An arginine on a helix of the Plasmodium RESA N-terminal domain-containing protein, the target here, meets the starting 84-residue minibinder through a salt bridge, hydrogen bonds and packing all at once. Around it lies a largely hydrophobic surface. All structures and binding effects below are computed predictions, not measurements.

Target sequence: MNLKKPINYYDLWRRVVKNEENKFNLLRRNLYQNYLKLRNKSRLPPDTLNNILNECNMVVKKYNNNYHKTINEIFQGWSTVTPHNILEFRMFVMACRLAWRRIIKNLHTEYTELIKRSFK

Starting binder: MLLDLEEIKIGSLEGFLNFFKAYMEMSPKGQKMMQKMFEKELKKKYKNIKTSDDLLKASLKMPDDEFMRLGIKLYNKVIEKLEQ

Predicted complex (target, then binder):
Amino acid sequence: MNLKKPINYYDLWRRVVKNEENKFNLLRRNLYQNYLKLRNKSRLPPDTLNNILNECNMVVKKYNNNYHKTINEIFQGWSTVTPHNILEFRMFVMACRLAWRRIIKNLHTEYTELIKRSFK
Amino acid sequence: MLLDLEEIKIGSLEGFLNFFKAYMEMSPKGQKMMQKMFEKELKKKYKNIKTSDDLLKASLKMPDDEFMRLGIKLYNKVIEKLEQ
Repeated sequence: MNLKKPINYYDLWRRVVKNEENKFNLLRRNLYQNYLKLRNKSRLPPDTLNNILNECNMVVKKYNNNYHKTINEIFQGWSTVTPHNILEFRMFVMACRLAWRRIIKNLHTEYTELIKRSFK
Repeated sequence: MLLDLEEIKIGSLEGFLNFFKAYMEMSPKGQKMMQKMFEKELKKKYKNIKTSDDLLKASLKMPDDEFMRLGIKLYNKVIEKLEQ
């Protein structure tokens, strides 16, 4: 009885979420490189530079927490309806992407504005 | 209850959640009809679909906005058919 294995849509959905998390981590690394570039050109005191970095890290932490909260809310709101077919799986994927796209955009905007203000 | 494609904001999370809520309130029969119709549309649009894995890959190839528009159309078709 191995002609067809059931598709585990829950595991596939978790892989989609992980892929989006990797995109977030890539953005986080790129934003940190922008901080380093501006830090290396700056004449600001070390304590001021550390405070700027701490604020940048707080922004990143805020949106990482917002992402996990949003995913948990979407997942919990849909967890009483486990994906049973390709259509439902595709709906879960779309929900994840839409929620994530909004969070990534806001992180980029807020981080960039913080850097601009801090290194004027 | 029919969904108005022009009132649903395609590409927004809020629009998608309204669509998903409508799907969840549909009868199990309606949900099954919609799922089968979606698979048929995938087979029409994408070539060489022979297995469940092919259908899964095809579903992920469809752009999100196109998927949303298709989903609303299929939902409405199912509602109209069930009301006959």

That arginine is target Arg90. Target residues are labelled as such, and all others belong to the binder. Each variant is made from the baseline, the best design so far, and compared with it.

## Variant 1: L17F, F38N, S59F

With L17F, F38N and S59F, predicted association with the target seems to hold. Asn38 keeps target Leu87 but gives up target Ile86, while Phe59 reaches both and retains the backbone hydrogen bond to target Arg90. One change may offset the other. Position 17 makes no steady contact either way, and the baseline stays.

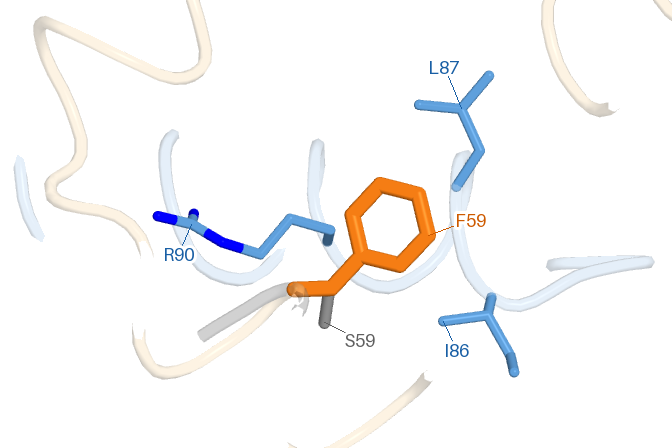
S59F beside target Ile86, Leu87 and Arg90, with the old side chain gray, the new one orange and target residues blue. Each close-up shows one of several predicted models, with close polar atoms joined by dashes; the text counts only contacts that most of the models share.

## Variant 2: D4S, I8M, L74I

The computed effect of D4S, I8M and L74I on binding is neutral. Loop positions 4 and 8 and helix 4 position 74 have no lasting target contact before or after, which probably explains the tie. None is kept.

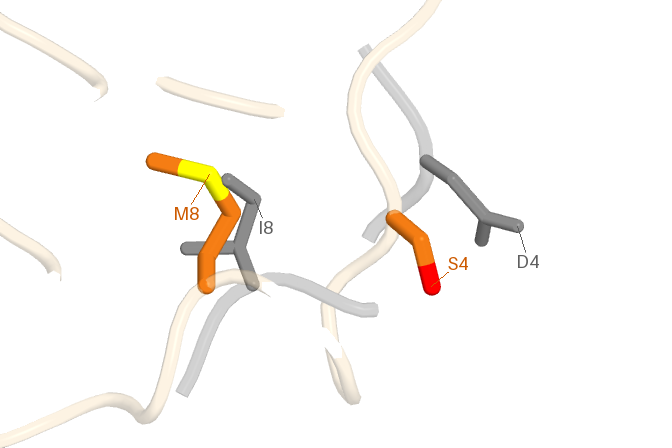
D4S and I8M, with no target residue near enough to draw.

## Variant 3: S12Y

Against the baseline, S12Y ties on predicted affinity. Serine in this loop only grazes target Leu98, and the much larger tyrosine does no more. Ser12 stays.

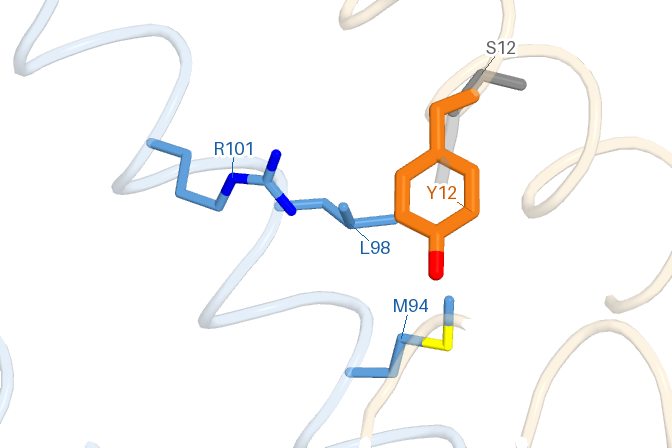
S12Y with target Met94, Leu98 and Arg101.

## Variant 4: L56F

L56F leaves the modelled strength of the interaction alone. On helix 3, the ring keeps target Leu12 and Phe89 and adds target Ile7 and Ile86. Helix 1 meanwhile loses target Ala99 and Phe92, perhaps cancelling the gain. The change is dropped.

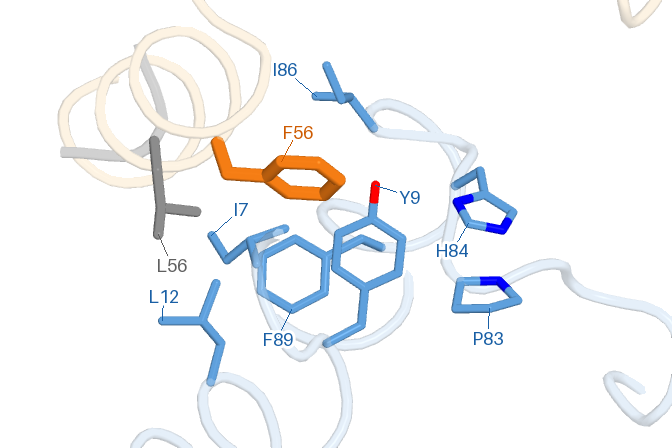
L56F among target Ile7, Leu12, Ile86 and Phe89.

## Variant 5: L13F

Versus the baseline, L13F is predicted to be about as good a binder. On helix 1, Phe13 keeps target Leu98 and Arg102 and trades target Ala99 for Thr70 and Ile74. There seems to be room for a ring but no reward, so Leu13 stays.

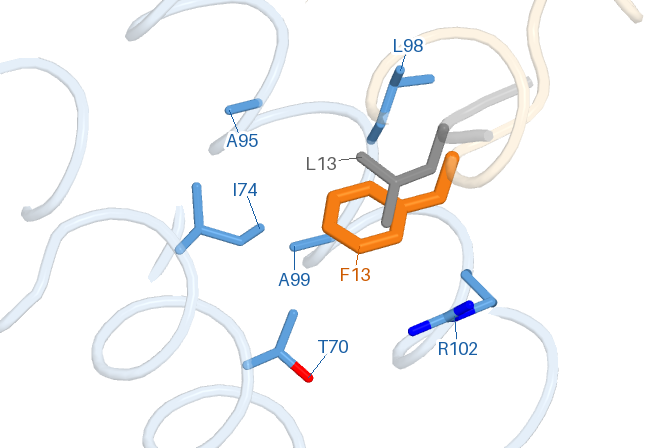
L13F with target Thr70, Ile74, Leu98 and Arg102.

## Variant 6: F38W, L55Q, S59V

With F38W, L55Q and S59V, modelled association seems to hold. Trp38 extends to target Arg90, Gln55 still rests on target Ile86, and Val59 joins it there. The hydrogen bond from position 59 to target Arg90 survives, as suits a bond made by the backbone. The baseline is unchanged.

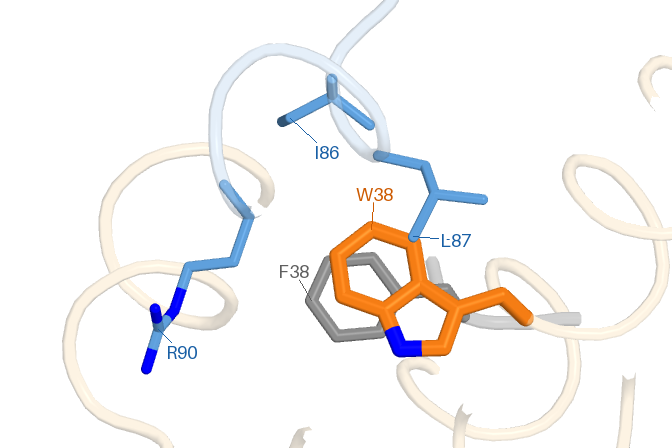
F38W beside target Ile86, Leu87 and Arg90.

## Variant 7: F20L

The predicted effect of F20L on binding is neutral. Phe20 lies against target Met91 and Phe92, whereas leucine settles on target Ile74 and Trp78. One hydrophobic patch apparently substitutes for another. Phe20 stays.

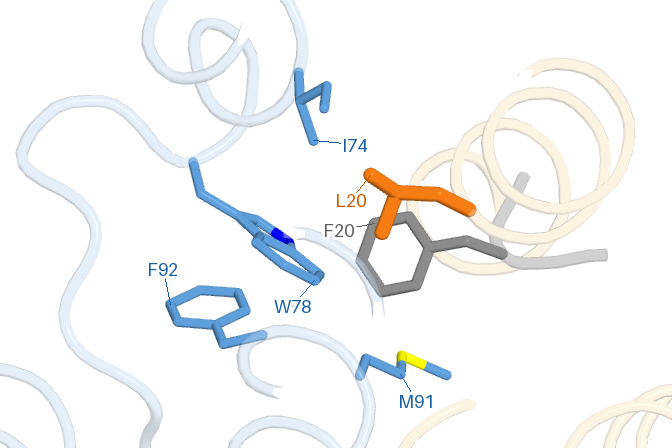
F20L among target Ile74, Trp78, Met91 and Phe92.

## Variant 8: M68I

Against the baseline, M68I ties on computed affinity. Either hydrophobic side chain covers target Met94 from helix 4. Nearby Asp64 gains a salt bridge to target Arg101 without evident benefit, and the change is dropped.

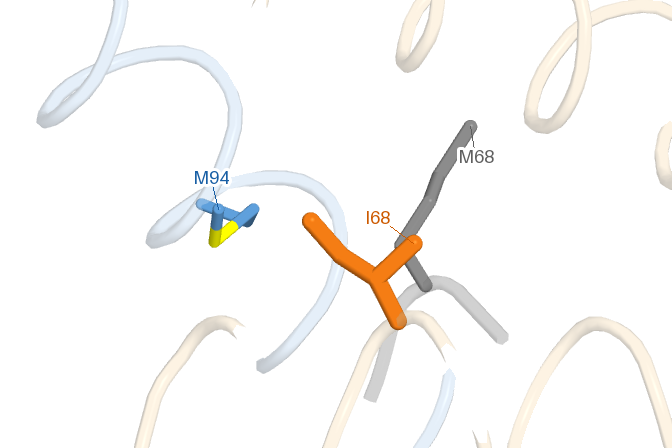
M68I beside target Met94.

## Variant 9: L56V

The thing to know about L56V is that it strengthens the predicted interaction. The shorter, branched valine keeps target Leu12 and Phe89 and adds target Ile86. On helix 1, Leu13, Leu17 and Phe20 all gain target Ile74, while contacts with target Ala99 and Val81 lapse.

Phe56 also reaches target Ile86 yet only ties, so that contact alone is an unlikely cause. A smaller side chain may instead let the whole binder seat differently. Val56 enters the baseline.

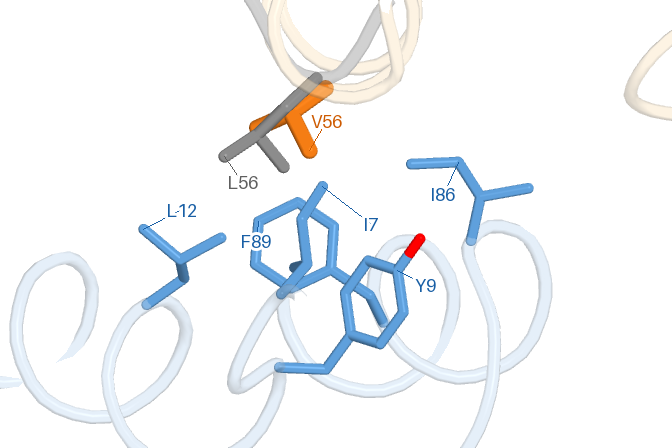
L56V with target Leu12, Ile86 and Phe89.

## Variant 10: D53S

D53S is expected to bind about as well as the new baseline. Aspartate and serine alike merely brush target Ile7, so the charge at this helix 3 position seems dispensable. Asp53 stays.

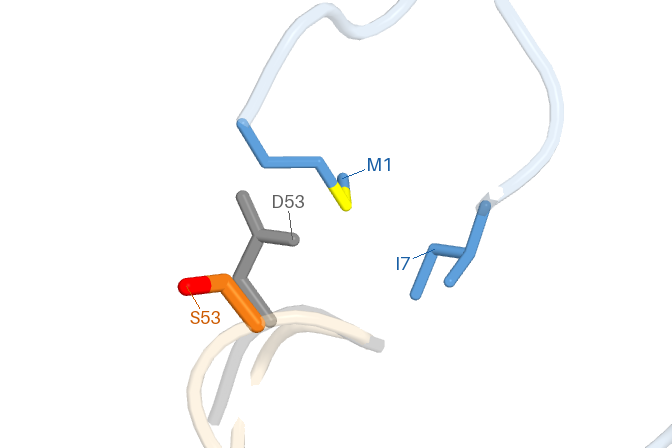
D53S near target Met1 and Ile7.

## Variant 11: D64P

With D64P, predicted association seems to deteriorate. Proline still touches target Met94 but cannot replace the aspartate's salt bridges to target Arg90 and Arg97. Packing elsewhere also lapses, including Leu13 on target Arg102 and Gln35 on target Leu87. Losing the negative charge beside these arginines is the likely cost, though proline may also disturb helix 4. Asp64 stays.

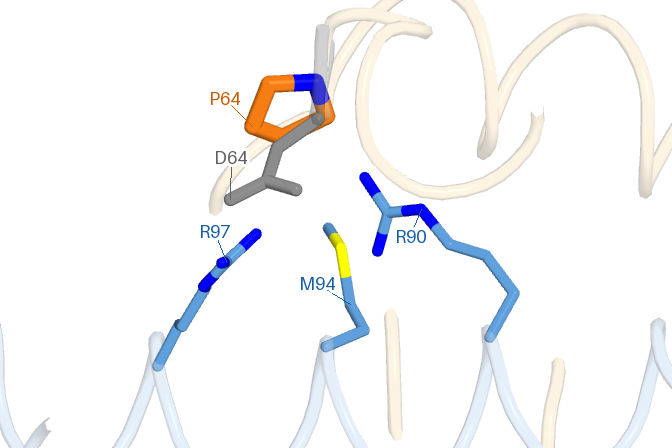
D64P with target Arg90, Met94 and Arg97.

## Variant 12: L13I, L17G, E39L

The computed effect of L13I, L17G and E39L on binding is an improvement. Ile13 holds target Ile74 and Arg102 and adds target Leu98. Gly17 gives up packing on target Ile74 and makes a backbone hydrogen bond to target Gln76. Leu39 loses the glutamate's contact with target Ile86.

Elsewhere, Phe16 takes over target Ile74 from Phe20, Met24 regains target Val81, and Val56 leaves target Ile86. Removing the side chain at 17 may let helix 1 approach more closely, but no variant isolates these changes. All three enter the baseline.

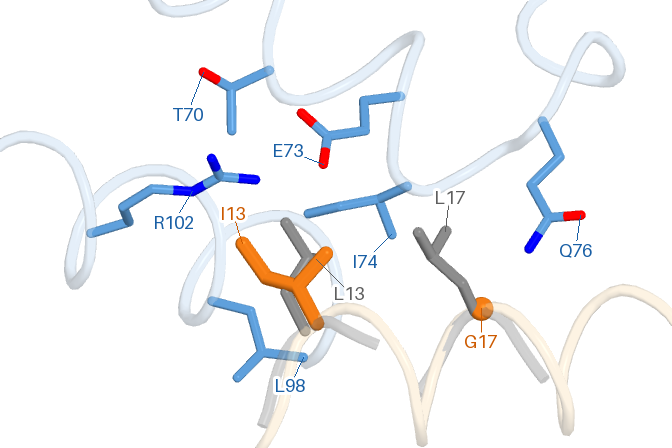
L13I and L17G with target Ile74, Gln76, Leu98 and Arg102.

## Variant 13: Q35N

Against the baseline, Q35N ties on predicted affinity. The shorter amide on helix 2 stays against target Asn85 and Leu87 and adds a hydrogen bond to the latter's backbone. That bond may only replace one to water. Gln35 stays.

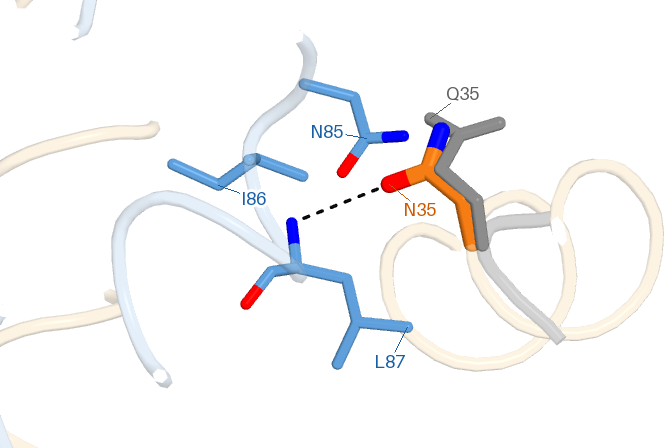
Q35N beside target Asn85, Ile86 and Leu87.

## Variant 14: F20M

F20M weakens the modelled interaction. Methionine keeps target Phe75 and Phe92 but exchanges target Trp78 for Met91. Since leucine ties on an earlier baseline, a ring may not be essential. A bulky, less flexible side chain probably suits this aromatic patch better than slender methionine. Phe20 stays.

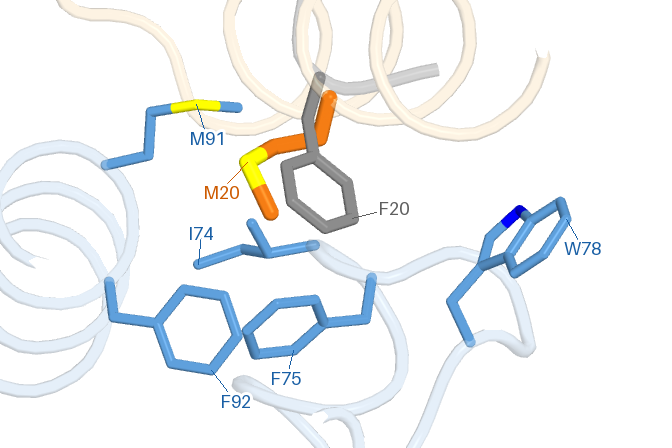
F20M among target Phe75, Trp78, Met91 and Phe92.

## Variant 15: F16I

Versus the baseline, F16I is predicted to be the weaker binder. Phe16 spans target Ile74, Met91, Met94, Ala95 and Leu98, while isoleucine reaches only target Met94 and Leu98. The bond from Gly17 to target Gln76 also disappears, suggesting that the ring both fills this hollow and positions helix 1. Phe16 stays.

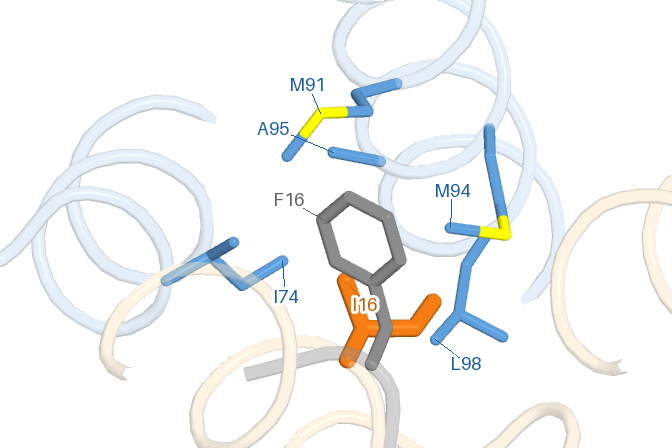
F16I with target Ile74, Met91, Met94, Ala95 and Leu98.

## Variant 16: Y23G, F38L, D64F

With Y23G, F38L and D64F, predicted association seems to deteriorate sharply. The binder cannot be placed reliably, so its new contacts are unknown. In the baseline, Tyr23 hydrogen-bonds to target Glu88 and lies on target Leu87 and Met91. Phe38 covers target Ile86, Leu87 and Arg90, and Asp64 pairs with target Arg90, Arg97 and Arg101. Removing both rings and the charge plausibly undermines the central interface, though no single change can be blamed. All are dropped.

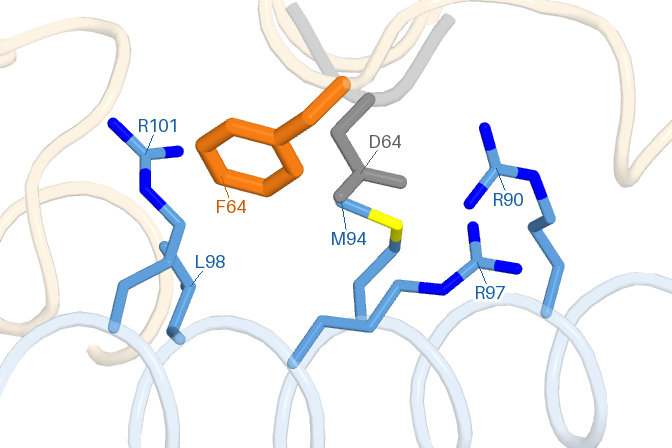
D64F with target Arg90, Met94, Arg97 and Arg101.

## Variant 17: D53E

The predicted effect of D53E on binding is neutral. Neither acid makes a persistent target contact, consistent with the tolerance for serine here. The baseline stays.

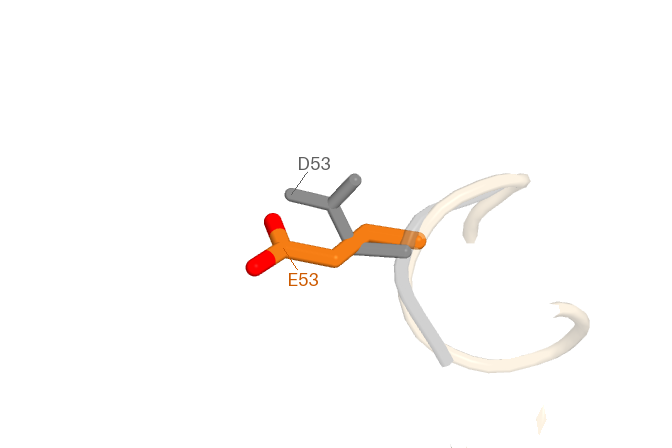
D53E, with no target residue close enough to show.

## The resulting design

The best design carries L56V, L13I, L17G and E39L. It is predicted to bind far better than the start, and its interface is modelled with confidence.

Final binder: MLLDLEEIKIGSIEGFGNFFKAYMEMSPKGQKMMQKMFLKELKKKYKNIKTSDDLVKASLKMPDDEFMRLGIKLYNKVIEKLEQ

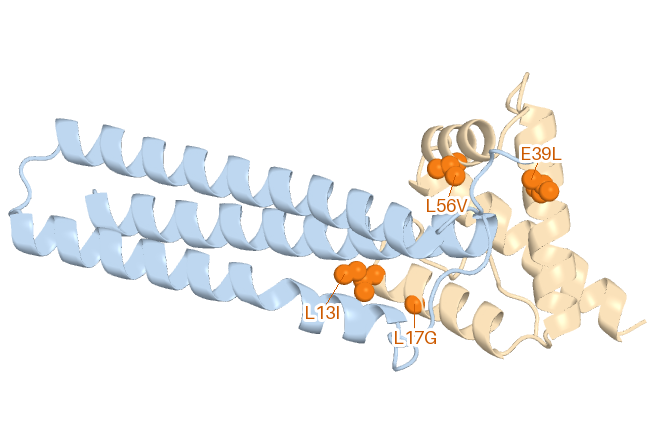
The whole final complex, target pale blue and binder pale orange, with side chains that differ from the start as orange spheres.

## What this target wants

The predictions favor a hydrophobic face on helix 1, with an aromatic ring at 16 over target Met91, Met94 and Leu98, and a bulky side chain at 20 against target Phe75, Trp78 and Phe92. Tyr23 adds packing and a hydrogen bond to target Glu88. Ile13 and Gly17 are favored as a set with Leu39.

On helix 3, compact valine at 56 is preferred to leucine or phenylalanine beside target Leu12 and Phe89. Around target Arg90, the favored arrangement is an acid at 64, packing from Phe38 and Phe67, and backbone hydrogen bonds from 59 and 62, although 62 and 67 are never varied.

The predictions argue against proline at 64, isoleucine at 16, methionine at 20, and removing Tyr23, Phe38 and Asp64 together. Extra bulk at 12, 13 or 56 and substitutions at peripheral position 53 bring no expected gain.